The target was Alba, a DNA/RNA-binding protein from the TACK group of archaea. The modelled site ran across its β-strands and took in the N-terminal tail, part of a helix and an acidic loop.

Target sequence: MEESALIIVSTKKPVMNYVTACVTAFNSGHRKLLLRARGRSISSAVDVVNLLKSGFLSGLKVERVGVGSEDVDGGNDPVSFIEIEISRP

The binder was a nanobody of 116 residues, which started as: QVQLVESGGGLVQPGGRLRLSCAASGFRSPGQAMQWYRQSPGTERELVAAIDNIIGNTDYGDSVKGRFTISRDNAKTTVYLEMNSLKPEDTATYYCSARNGFKSYWGRGTQVTVSS

Modelled complex:
Amino acid sequence: MEESALIIVSTKKPVMNYVTACVTAFNSGHRKLLLRARGRSISSAVDVVNLLKSGFLSGLKVERVGVGSEDVDGGNDPVSFIEIEISRP
Amino acid sequence: QVQLVESGGGLVQPGGRLRLSCAASGFRSPGQAMQWYRQSPGTERELVAAIDNIIGNTDYGDSVKGRFTISRDNAKTTVYLEMNSLKPEDTATYYCSARNGFKSYWGRGTQVTVSS
């Protein structure tokens, strides 16, 4: 079973930090990565994928996109999340 | 066979502390992305803390931020949750979870009770 390593994307770091982390992870031998983000960080995760596709890893494949919501504050309104699985050909 | 085993739960007074452990086995490699969730009766399971496998980024539920800390051992087979300044609303069953892509694995849970 091929494993997909997780990167938590947040707004605490610039988008380019996550782009670099993905490139480094692929270069170190990971074949699949899962980008997870919630709330306002969702757009950052999409930005990371778009930057990878356009400028860093031509041929990057988006394997699967998952969307949903989860409780992160004791029964208050749940927070939306995205998970984007990517691979290098 | 994947197994996740939580330990360290118990009864504690408000303001107290506990350390939960989750031992992971049966994965092809160590260092899985790990999360802690909790659930009280009559509520949905909620995210408490997460740590990723690539850069070690962490995420925390809003109600525990600043009080709880997720970490893992050097061998990356055990993940911990340090719980400080415990409150009665932290009373719940705490579950360890691991991710491999879109697959999630769950432990059986450990009870934490903060009595006032």

Every structure and every effect on binding described here was computed, and none was measured. Each design added mutations to the incumbent, the best design up to that point. Residues are numbered sequentially along each chain, not by an antibody scheme.

## Design 1: P30→S, R99→K and S104→D

The first design combined P30→S in CDR1 with R99→K and S104→D in CDR3, and the modelled interface improved. Binder positions 30 and 104 made no lasting contact with Alba before or after. At position 99, arginine had formed a salt bridge with target E83 while lying near the like charge of target R36. Lysine kept both relationships and also settled against target L34. Elsewhere, binder N53 lost its packing against target L6.

Lysine's smaller charged tip may have fitted this spot more easily, but this design alone could not assign credit. All three mutations were carried forward.

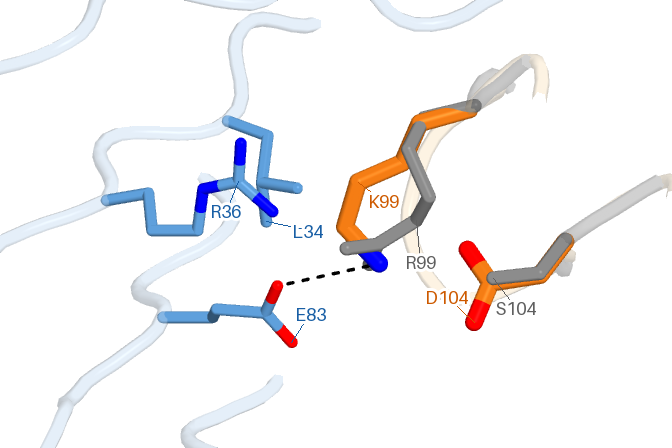
R99→K and S104→D with target L34, R36 and E83, showing old side chains in gray, new ones in orange and target residues in blue. Here and below, any dashes link polar atoms that lie close in one sampled model; the discussion ignores those that don't recur across predictions.

## Design 2: F27→R

With F27→R in CDR1, the nanobody came out behind in the prediction. The phenylalanine had only grazed target E3, and the arginine found no stable partner. Its neighbors changed more: binder R28 gained packing and a salt bridge with E3, but R28's backbone and binder S29 lost their hydrogen bonds to that glutamate. The new charge pair apparently did not repay the loss, and F27 stayed.

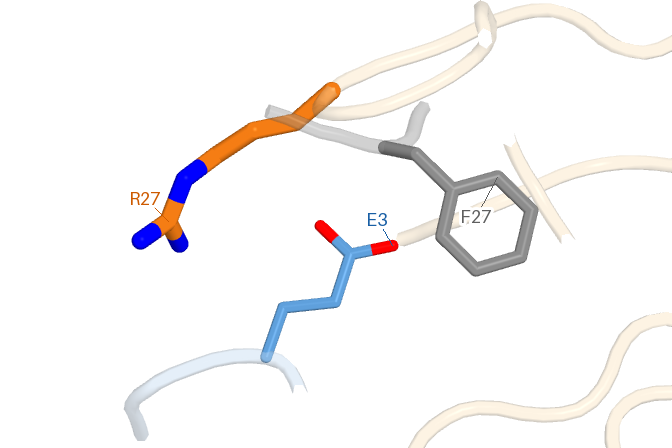
F27→R beside target E3.

## Design 3: A50→S, D52→T and F102→H

This design joined A50→S and D52→T in CDR2 to F102→H in CDR3, and was expected to be a much weaker binder. In the incumbent, A50 brushed target I8, D52 lay along target L6, I7 and I8, and F102 covered a patch of Alba's sheet around L34. The variant could not be placed reliably on the target, so its contacts were unknown and no one mutation could be blamed. None was kept.

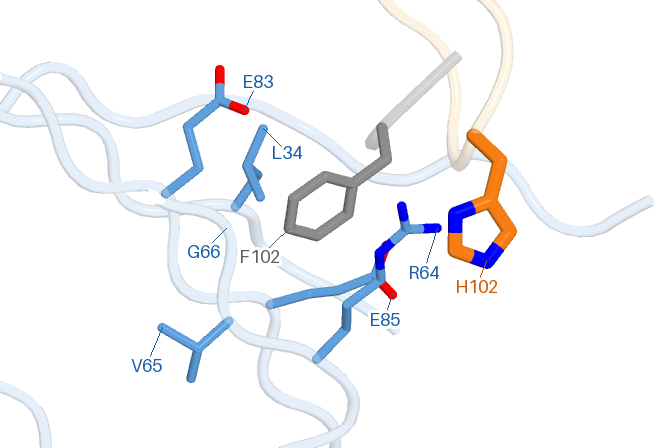
F102→H, overlaid on the earlier design's pose, with target L34, R64, V65, G66, E83 and E85.

## Design 4: D52→G

Under the single CDR2 mutation D52→G, the modelled interface deteriorated sharply. Besides lying against the target strand from L6 to I8, the aspartate had hydrogen-bonded to the backbone of I8. Glycine has no side chain for either job and makes a loop more flexible, which may be why no dependable binding mode emerged. D52 was retained.

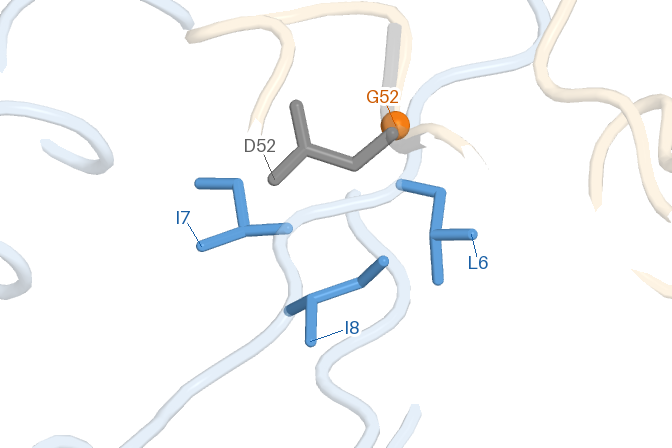
D52→G next to target L6, I7 and I8.

## Design 5: F102→V

F102→V in CDR3 put the design far behind the incumbent in the prediction. The phenylalanine had rested on target L34, R64, V65, G66, E83 and E85. Several of these are charged, but their carbon-rich stems can offer a ring a broad surface. Valine is also hydrophobic, yet was probably too short to span it. The variant's placement was uncertain, and it was dropped.

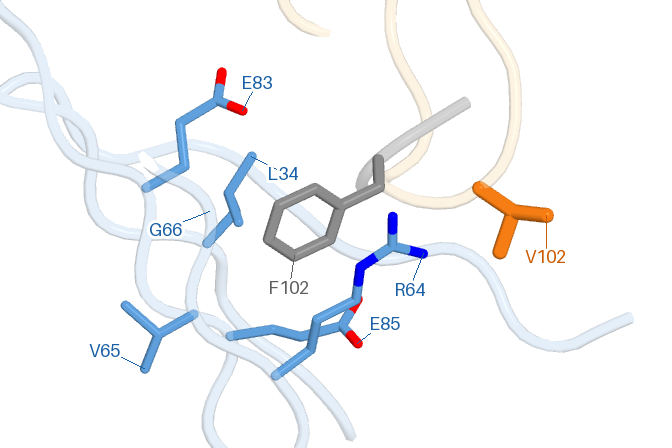
F102→V, overlaid on the earlier design's pose, with target L34, R64, V65, G66, E83 and E85.

## Design 6: Q35→E

Next came Q35→E in CDR1, and predicted binding was much weaker. In the incumbent, Q35 hydrogen-bonded to target R36. Glutamate might seem a natural partner for arginine, but the model settled on no trustworthy complex. One possible reason is that glutamate cannot donate hydrogen bonds as glutamine does, and its charge is costly to remove from water. Q35 remained.

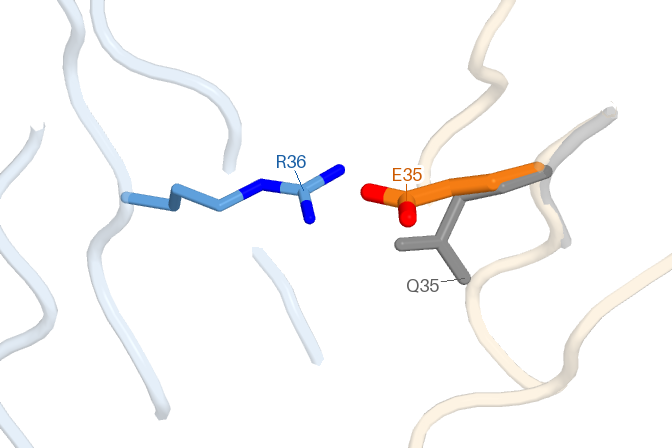
Q35→E near target R36, with the variant laid onto the earlier design's pose.

## Design 7: S29→E, Q35→F and A50→F

When S29→E and Q35→F in CDR1 were combined with A50→F in CDR2, the modelled interface deteriorated greatly. Binder S29 had hydrogen-bonded to target E3, and binder Q35 to target R36, while A50 made glancing contact with target I8. A glutamate could have repelled E3, and the new rings could have crowded the interface, but without a reliable structure these remained guesses. The incumbent stood.

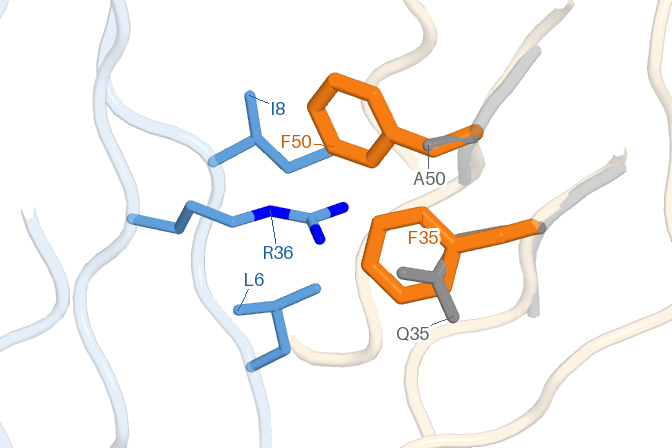
A50→F and Q35→F, overlaid on the earlier design's pose, with target L6, I8 and R36.

## Design 8: N53→Y, K99→H and N100→Q

A design carrying N53→Y in CDR2 with K99→H and N100→Q in CDR3 came out far behind in the prediction. Both asparagines had hydrogen-bonded to Alba's backbone, N53 at L6 and N100 at S4, and such bonds depend on side-chain length. A mostly neutral histidine would also be a poor substitute in the salt bridge to target E83. Any of these changes might have explained the lack of a well-defined complex, and all were discarded.

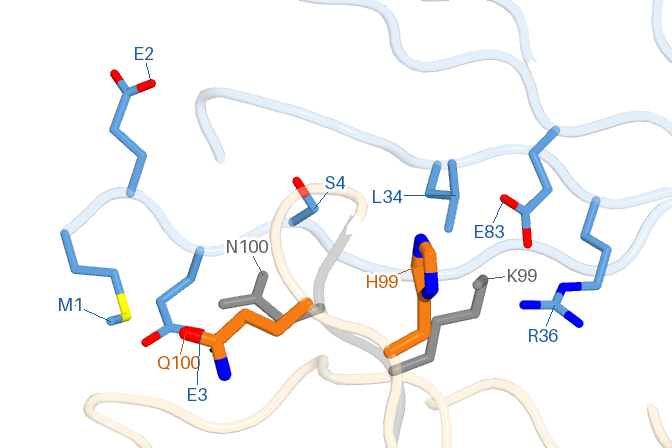
K99→H and N100→Q with target M1 to S4, L34, R36 and E83.

## Design 9: N53→P

The CDR2 mutation N53→P was expected to give a far weaker binder. N53 had leaned on target A5 and bonded to the backbone of target L6 through both its side chain and its own backbone. Proline lacks the side-chain amide and the backbone NH, and it restricts the chain's shape, so it plausibly broke this pairing with Alba's strand. No convincing arrangement was found, and N53 stayed.

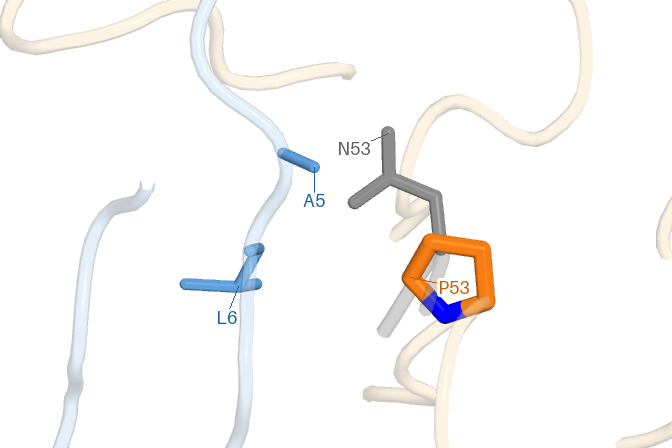
N53→P beside target A5 and L6.

## Design 10: F102→Y

F102→Y added just a hydroxyl to the CDR3 ring, and the modelled interface deteriorated severely. The variant had no reliable position on Alba, so the cause could only be inferred. The patch around target L34, R64 and E85 may have had no room or partner for a polar tip. Together with the valine result, this suggested that neither an aromatic nor a hydrophobic side chain was enough in itself. F102 was kept.

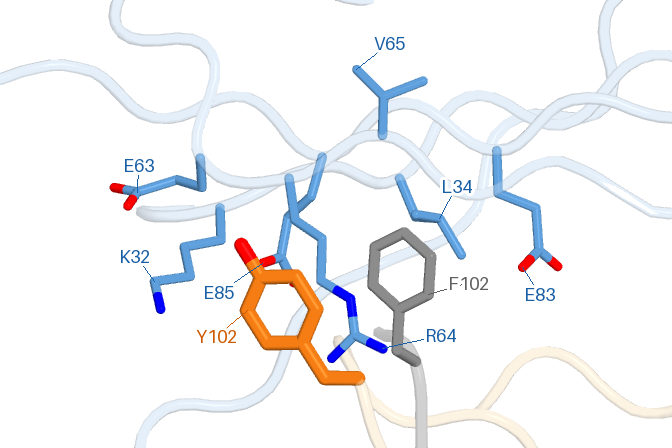
F102→Y, overlaid on the earlier design's pose, with target K32, L34, E63, R64, V65, E83 and E85.

## Design 11: K99→R

K99→R restored the original CDR3 residue, and the design fell far behind in the prediction. Lysine had touched target L34 and paired with target E83, whereas the arginine variant yielded no credible complex. This isolated one mutation from design 1 and showed that lysine mattered once S30 and D104 were present. Yet arginine had made the same salt bridge in the starting nanobody, so the contacts did not explain the size of the drop. K99 stayed.

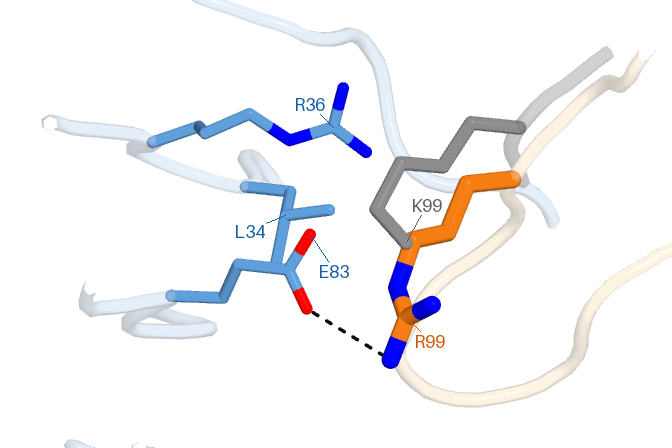
K99→R with target L34, R36 and E83.

## Design 12: R28→H, I54→Y and F102→D

With one mutation in each CDR, R28→H, I54→Y and F102→D, the nanobody was expected to bind much more weakly. The backbone of R28 had hydrogen-bonded to target E3, I54 had nestled between Alba's strands and helix, and F102 had covered the L34 patch. Aspartate there would have removed the ring and put a negative charge near target E83 and E85. That was only one candidate cause, since the mutations came together and the geometry was unresolved. None was adopted.

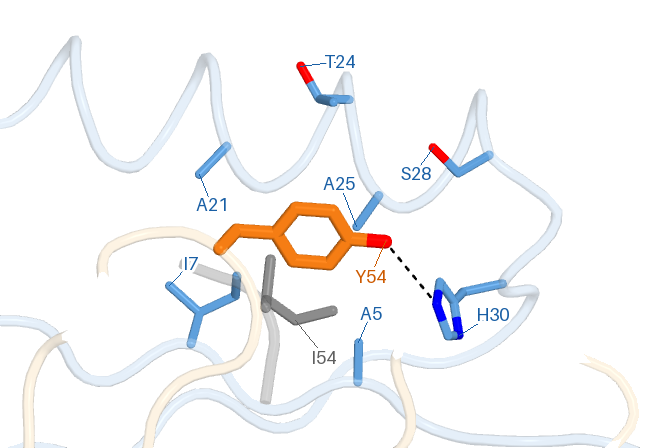
I54→Y with target A5, I7, A21, T24, A25, S28 and H30.

## Design 13: I54→Y

On its own, I54→Y in CDR2 also came out far behind in the prediction. The isoleucine had fitted among target A5, I7, A25, H30 and L33, while its backbone bonded to that of target L6. Tyrosine was probably too long and polar for this largely hydrophobic pocket, and the model could not seat the variant with any certainty. I54 was retained.

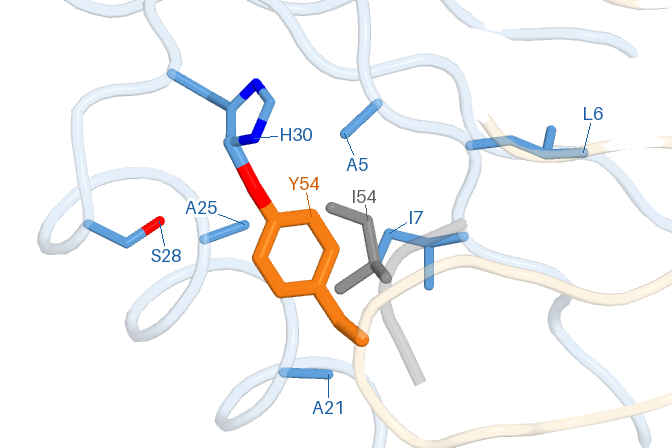
I54→Y with target A5, L6, I7, A21, A25, S28 and H30.

## Design 14: G56→D

After G56→D in CDR2, the design was expected to be a stronger binder. Neither glycine nor aspartate made persistent contact with Alba, and the only other change was that binder F102 no longer rested against target V65. The contacts therefore did not explain the gain, though an effect on the loop's shape was possible. This design became the incumbent.

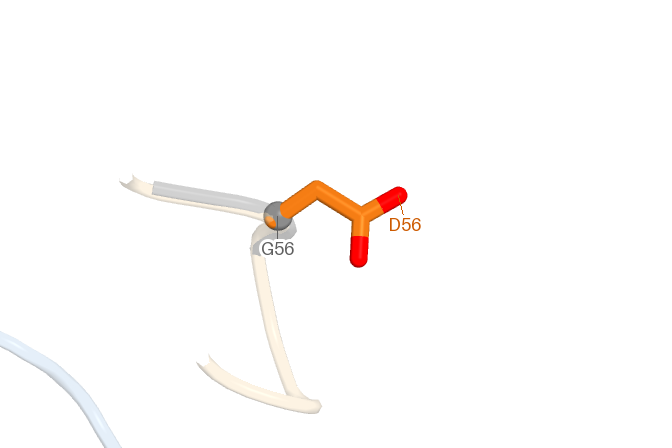
G56→D, with no target residue near enough to be drawn.

## Design 15: R28→F

R28→F in CDR1 came out ahead in the prediction. The arginine had lain against target M1 and made a backbone hydrogen bond to target E3. Phenylalanine gave up that bond but spread across M1, E2 and E3. Around it, binder S30 took over from S29 in hydrogen-bonding to E3, binder N100 gained a bond to the backbone of target E2, and binder D59 gained packing against target I8.

Although Alba's tail is acidic, a flat surface to lie against seemed to suit it better here than a positive charge. F28 was carried forward.

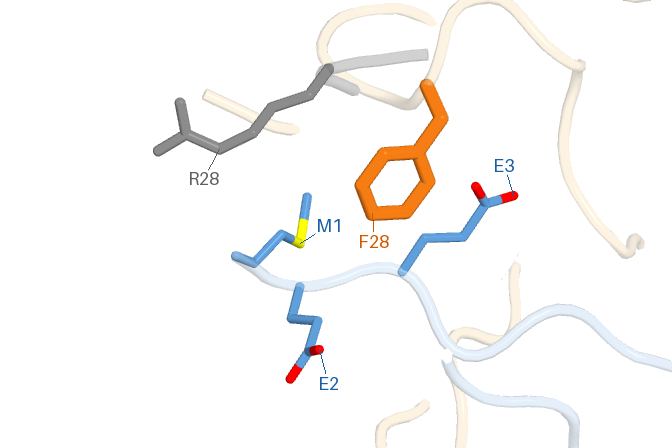
R28→F with target M1, E2 and E3, the old binder laid onto the new pose.

## Design 16: F28→L

With F28→L at the same CDR1 position, the modelled interface deteriorated steeply. Leucine only skimmed target M1 and E3, and the hydrogen bond to E3 shifted back from binder S30 to S29. Comparing arginine, phenylalanine and leucine suggested that the benefit came from the ring's breadth, beyond simply removing a charge or adding hydrophobicity. F28 stayed.

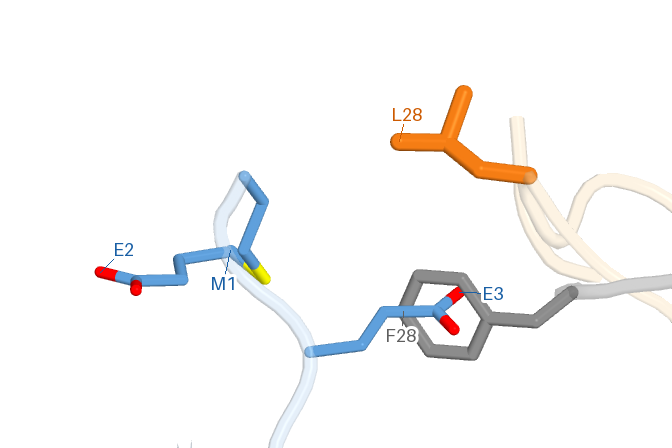
F28→L with target M1, E2 and E3.

## The final design and what Alba wants

Design 15 was the best overall and came out far ahead of the starting nanobody in the prediction. It carried R28→F, P30→S, G56→D, R99→K and S104→D.

Final sequence: QVQLVESGGGLVQPGGRLRLSCAASGFFSSGQAMQWYRQSPGTERELVAAIDNIIDNTDYGDSVKGRFTISRDNAKTTVYLEMNSLKPEDTATYYCSAKNGFKDYWGRGTQVTVSS

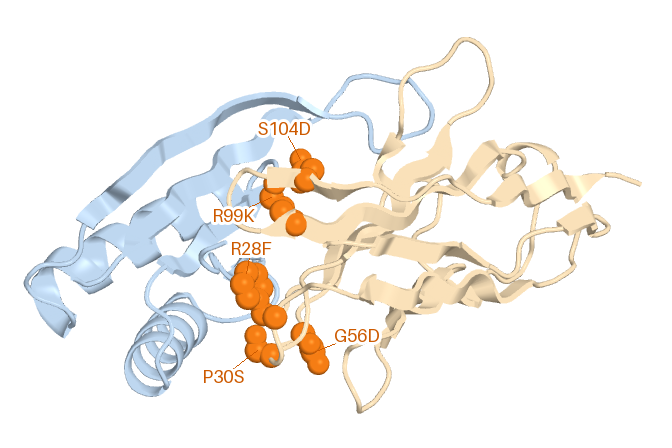
The whole final complex, with the target in pale blue, the binder in pale orange and side chains that differ from the start as orange spheres.

The predictions favored a binder whose CDR2 paired with Alba's strand from A5 to I8, using short polar side chains at D52 and N53 to bond to the target backbone and a branched hydrophobic I54 to fill the adjacent pocket. They favored phenylalanine at binder position 28, against the tail, and at 102, on the sheet. Near target R36 and E83, they preferred a neutral Q35 and, in this background, lysine at 99. D56 helped without a clear contact, while S30 and D104 were never tested separately. Framework residues Y37, E46, L47 and D62 met the target's E70 to G74 stretch, but were never varied.

The computed results argued against glycine at binder position 52, proline at 53, tyrosine at 54, glutamate at 35 and arginine at 27. They also warned against trusting conservative swaps, since leucine at 28, arginine at 99 and tyrosine at 102, like the smaller valine there, were each expected to weaken binding greatly.